Designing a minibinder against a Buchnera deaminase

The target is 2-iminobutanoate/2-iminopropanoate deaminase from Buchnera aphidicola, with this sequence: MFKKKNTVRKLFGPYSPIIKTDNLFFLSGQIPVNATTGIIPQGVNEQTTLILENIYILLKKNKLKLKNIVKITIFTTKMDKLNEINLSYKKFFKKNNIRYPARSCIGVSQLPKNVAIEIEAVASLSVE

The starting design is a helical minibinder of 66 residues: QELEEVDEDEFQILLRQFRLFAEENRGLSDAELRRYAAGGSSGMLPDTKRRFLREADEVIAEVRAQ

Here is the predicted structure of the unmutated complex.
């Protein structure tokens, strides 16, 4: 019998935030919703940082660490601000002393809730 | 509803995100800002929630002093 945790955040839409198969964990794409307030910040730098922090929280809830991330895909409507996105991304990984995972960054026309950035991750228990 | 343990790393992330919100929404009253902090900490264990709300008040004061 599944006991569903009734946390502050509710699932949006018909998807799981994370799915485990074997040693791999597939996280759904995360948008930059403030975990304390439920509000989306402006600016690509704060959106990038906030998503990565929320991914970190999701990983911790599943007994994973940031170093377990093996792939990141960044979706953005603001490819013209890629340098700013990269600065925030780099700062986050360096602050946590984590080598960069494999990455793709893709420009898209629109994202849910009109955010500038969405990030999905794949994690693996096989990474030490 | 179940309460969850929030470790120090997660606590500091939630507090930093609250600070960002307060900085972007200086027009809200202290009471309104406190309501957001209360909502964001509603799943925390009681001692942790008390600490979070105390530190959120400190964040509000710091933001007002900027």

The site on the target combines a helical face (Glu46, Thr49, Leu50, Glu53, Asn54, Tyr56, Ile57, Lys60 and Lys61) with loop residues between Asn34 and Gly43. Every structure and binding outcome here is a computational prediction, and none comes from an assay. Each trial makes substitutions in the running best and is compared with it.

Is predicted binding up, down or flat after F52Q? Down, by a lot. Phe52, in the binder's third helix, rests against target Thr36, while the glutamine variant cannot be placed reliably on the target. A polar amide is probably a poor replacement for the ring, either against the threonine's methyl group or within the binder's own fold.

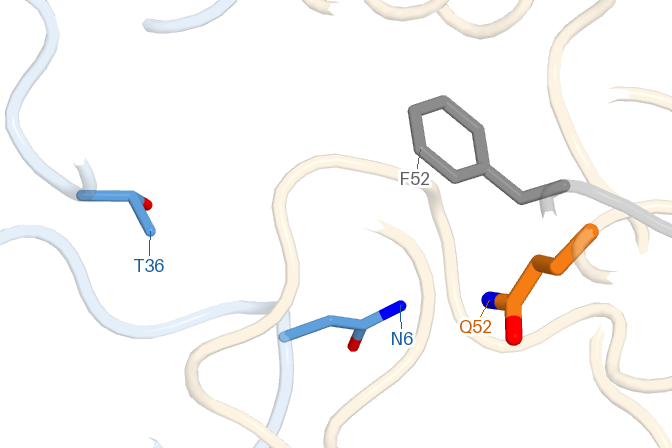
F52Q is shown with target Asn6 and Thr36, with the old side chain gray, the new one orange and target residues blue. The close-ups each come from a single predicted structure, whose polar contacts are dashed; the text goes by what most predictions agree on, which may be fewer bonds.

Should D7W, R16Q and F21Q be kept or cut, or do they make no difference? Cut; predicted binding worsens sharply. Binder Asp7 and Arg16 form salt bridges with target Lys60 and Glu53 respectively, and binder Phe21 lies against target Thr37 and Ile39. Without those charges and that ring, no dependable complex emerges, though the blame cannot be assigned to one substitution.

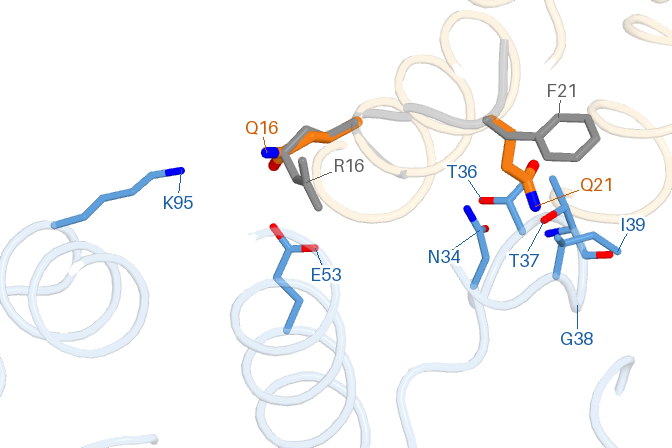
F21Q and R16Q are overlaid on the earlier pose, near target Thr37, Ile39 and Glu53.

Does the variant with I13Y, L14Y and F21P gain or lose affinity? It is predicted to lose a great deal, and its placement is uncertain. In the binder's first helix, Ile13 fits against target Glu53, Tyr56 and Ile57, while neighbouring Leu14 meets target Ala35. Tyrosines may crowd these spots, and proline both removes the Phe21 ring and is likely to disturb the helix.

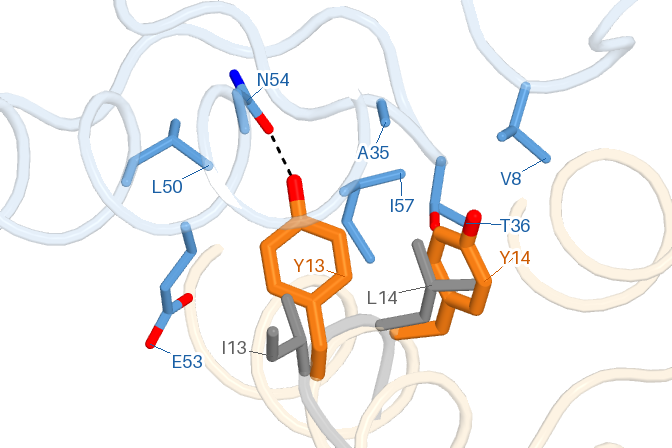
I13Y and L14Y are shown with target Ala35, Thr36, Glu53 and Ile57.

Does binding rise after E2R and E24K? No, it is predicted to fall. Binder position 2 has no lasting contact either way. Binder Lys24 trades the glutamate's contact with target Pro41 for a salt bridge to target Glu46, while binder Arg16 and Leu20 lose their packing. A new charge pair may not repay what is lost around it.

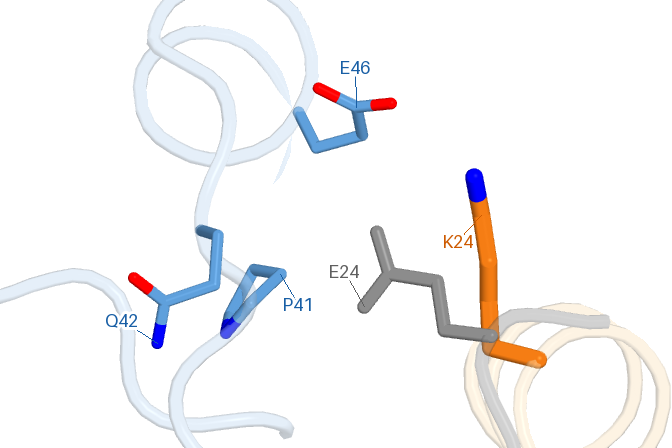
E24K is shown with target Pro41, Gln42 and Glu46.

Which way does binding move after I13V and R16L? Steeply down in the prediction, with no trustworthy bound arrangement. Valine shortens the binder side chain that meets target Glu53, Tyr56 and Ile57, and leucine cannot reproduce the arginine's salt bridge to Glu53. Either loss could matter.

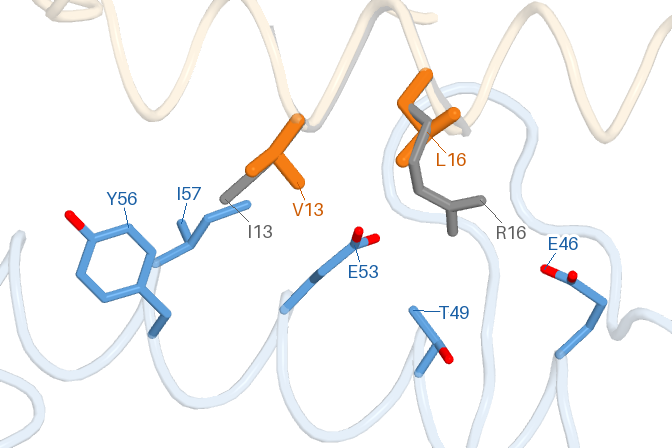
I13V and R16L are overlaid on the earlier pose, near target Glu53, Tyr56 and Ile57.

What is your call on R16M, F18W and E24D: keep, cut or indifferent? Cut; modelled binding is much worse, and the binder finds no clear position. Methionine drops the charge that pairs with target Glu53, tryptophan enlarges the ring against target Thr36, and aspartate shortens the reach toward target Pro41. Their effects cannot be separated here.

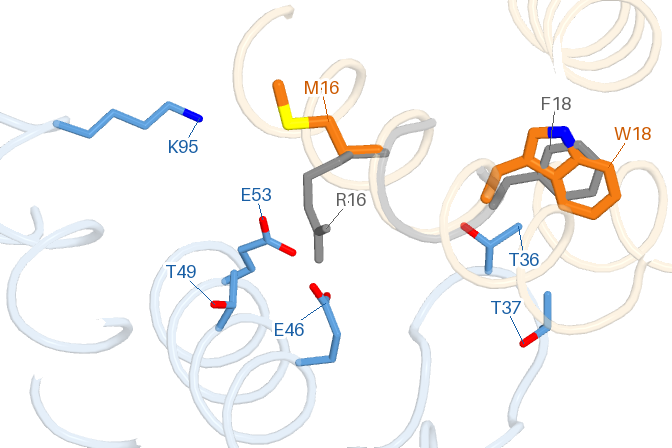
F18W and R16M are overlaid on the earlier pose, near target Thr36, Thr37 and Glu53.

Is affinity gained or lost with Y36F and G39D? Predicted affinity is gained, and both substitutions enter the running best. In the binder's second helix, Phe36 keeps the tyrosine's contacts with target Thr37 and Ile39 and also reaches target Phe2. Binder Asp39 grazes target Lys5, where the glycine grazed target Thr36. A ring without the hydroxyl may suit this largely nonpolar patch, but the added negative charge could also help.

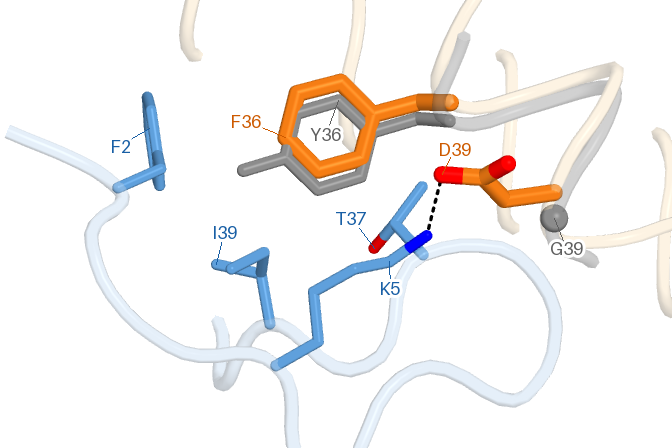
Y36F and G39D are shown with target Phe2, Lys5, Thr37 and Ile39.

Do Q17K, L20N and D39Q raise binding? No, predicted binding falls a long way, leaving no reliable pose. Binder Gln17 hydrogen-bonds to target Glu53, Asn54 and the backbone of Ala35, linking the helix and loop of the site. Its amide both donates and accepts hydrogen bonds, whereas the lysine side chain only donates. That is a plausible cause, although binder Leu20, which lies against target Pro41 and Glu46, changes too, as does binder Asp39.

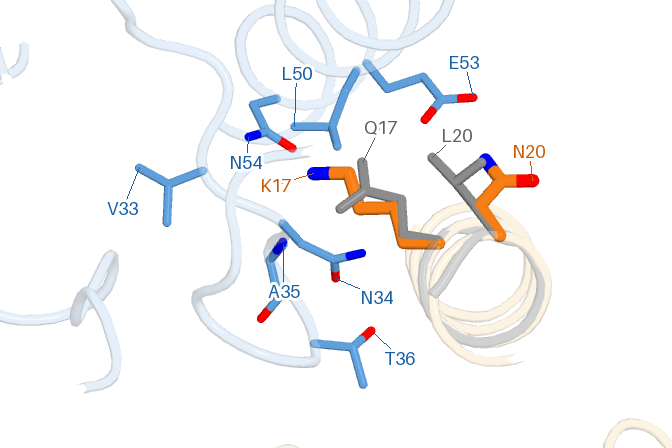
Q17K and L20N are overlaid on the earlier pose, near target Asn34, Ala35, Glu53 and Asn54.

Is binding up, down or flat after L20T, A38G and S41L? Down, as computed. Binder Thr20 still meets target Glu46 but loses target Pro41, and binder Gly40 gains a backbone hydrogen bond with target Thr36. Binder positions 38 and 41 make no stable contact before or after. The contacts leave the cause unclear, though threonine and glycine both favor helices less than the residues they replace.

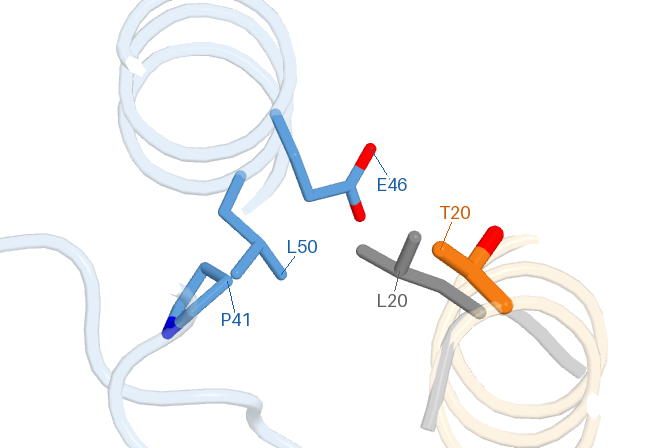
L20T is shown with target Pro41, Glu46 and Leu50.

Would you keep or cut R16T on its own? Cut; expected binding is far worse, and the complex is no longer well defined. This trial isolates binder Arg16, which lies along target Glu53 and pairs with its charge. Threonine is short and neutral. The glutamine, leucine and methionine variants also lack the charge, which supports the inference that the salt bridge matters.

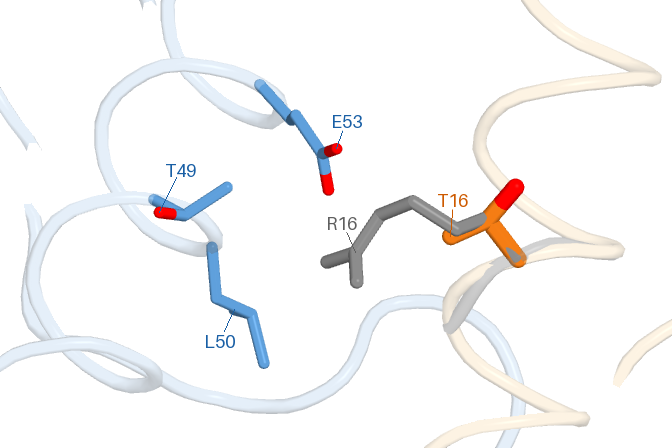
R16T is overlaid on the earlier pose, near target Thr49, Leu50 and Glu53.

Does the G43F variant gain or lose affinity? It gains predicted affinity and becomes the running best. The glycine, in a binder loop, has no regular partner on the target, and the phenylalanine only brushes target Arg9. So light a contact does not readily explain the gain.

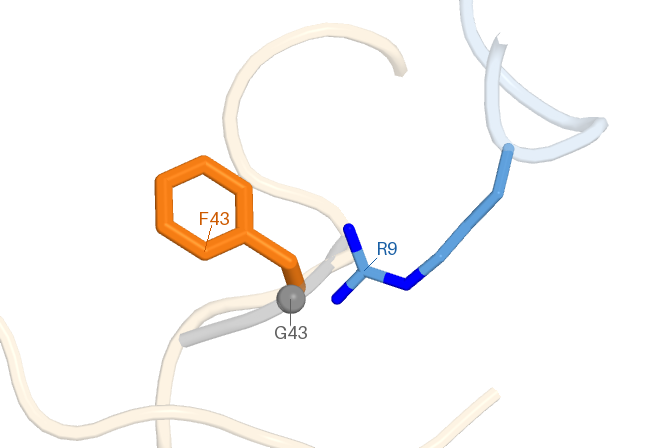
G43F is shown with target Arg9.

Will binding rise with F36L and G40F? No, it drops heavily in the model. Binder Leu36 retains target Thr37 but loses target Phe2 and Ile39. Binder Phe40 presses on target Asn34 and Thr37, where the glycine only skimmed target Thr36. The binder shifts: its Leu14 loses target Ala35 and Thr36, and its Gln17 hydrogen-bonds differently to target Asn34. Bulk at position 40 may push the loop away, or the ring at 36 may be needed to seat it.

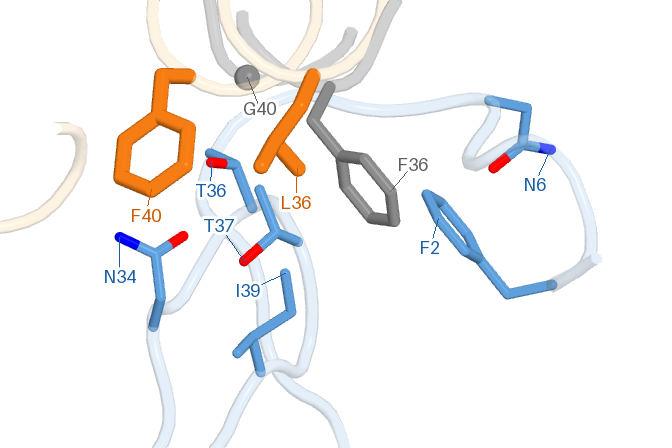
F36L and G40F are shown with target Phe2, Asn34, Thr36, Thr37 and Ile39.

Where does binding go after Q1E and D39E: up, down or nowhere? The prediction is down. Neither binder position holds a consistent target contact in the running best or the variant, so the contacts offer no explanation.

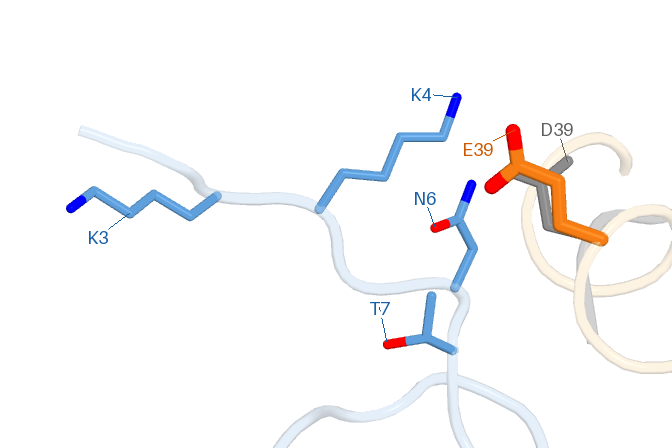
D39E is shown with target Lys3, Lys4, Asn6 and Thr7.

Are E10L and E24M substitutions to keep or to cut? Cut; computed binding worsens greatly. Binder Leu10 touches target Ile57 and Lys60 but gives up the glutamate's salt bridge to target Lys61. Binder Met24 lies against target Ile39 and Pro41, losing the hydrogen bond that Glu24 now makes to the backbone of target Gln42. Binder Glu4 and Asp9 also lose their salt bridges, and binder Ile13 leaves target Ile57. Extra nonpolar contact appears a poor exchange for this polar network.

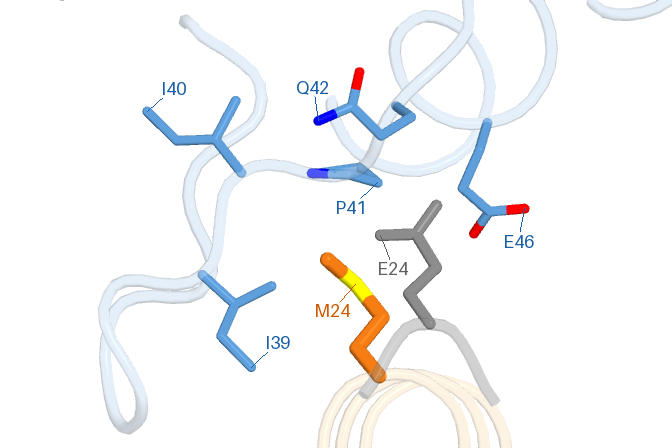
E24M is shown with target Ile39, Pro41, Gln42 and Glu46.

Does combining Q12R, L20A and F43N gain or lose affinity? It gains in the prediction, and all three are carried forward. Binder Ala20 gives up target Pro41 and scarcely reaches target Glu46, while binder Arg12 and Asn43 make no sustained contact. Nearby, binder Arg16 adds a salt bridge to Glu46, and binder Glu24 no longer sits close to that like charge. The smaller alanine may let these side chains rearrange, but no substitution is isolated.

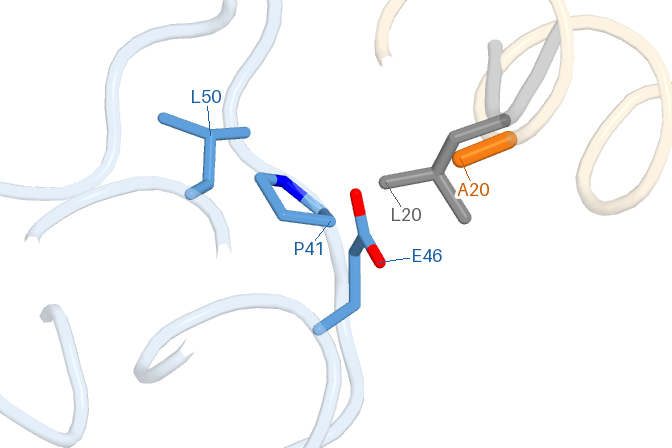
L20A is shown with target Pro41, Glu46 and Leu50.

Does binding rise after E4Y and E24H? No, predicted binding falls sharply. Binder Tyr4 packs against and hydrogen-bonds to target Arg9, in place of the glutamate's salt bridge with target Lys61. Binder His24 loses the glutamate's hold on target Pro41 and Gln42. The tyrosine's new contacts apparently cannot cover these losses.

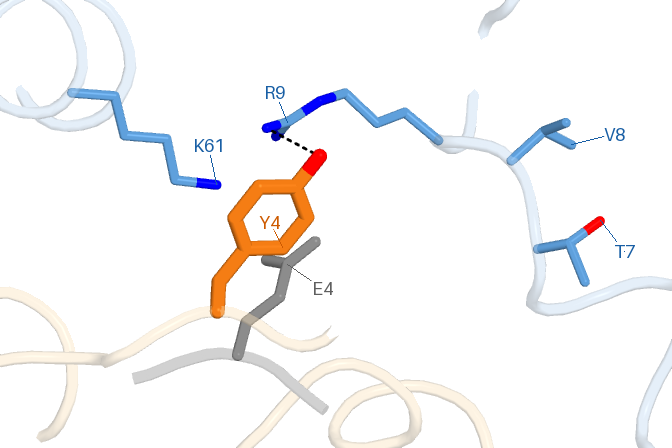
E4Y is shown with target Arg9 and Lys61.

The overall best design carries Q12R, L20A, Y36F, G39D and G43N relative to the start. It is predicted to bind far better, with a confidently modelled interface, and its sequence is: QELEEVDEDEFRILLRQFRAFAEENRGLSDAELRRFAADGSSNMLPDTKRRFLREADEVIAEVRAQ

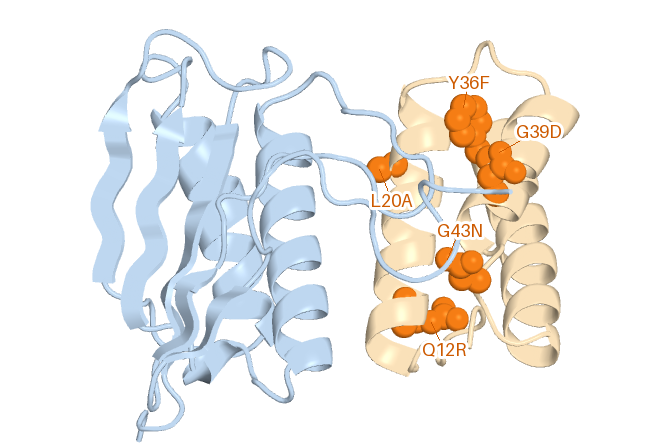
The whole final complex is shown with the target pale blue, the binder pale orange and the side chains that differ from the start as orange spheres.

On the target's helical face, the predictions favor matched charges. Acidic binder residues at 4, 7, 9 and 10 pair with target Lys60 and Lys61, and the long, positive binder Arg16 pairs with target Glu46 and Glu53. Alongside them, binder Ile13 supplies a nonpolar fit against target Tyr56 and Ile57, and the amide of binder Gln17 links helix to loop.

On the target's loop, from Ala35 to Ile39, they favor binder Leu14 and phenylalanines at 18, 21, 36 and 52, with binder Glu24 reaching target Pro41 and Gln42. The best design has small residues at 20 and 40. Single substitutions argue most directly against giving up binder Arg16 or Phe52. Combined substitutions suggest also avoiding loss of the interface acids, proline in the first helix, and extra bulk at 13, 14, 18 or 40.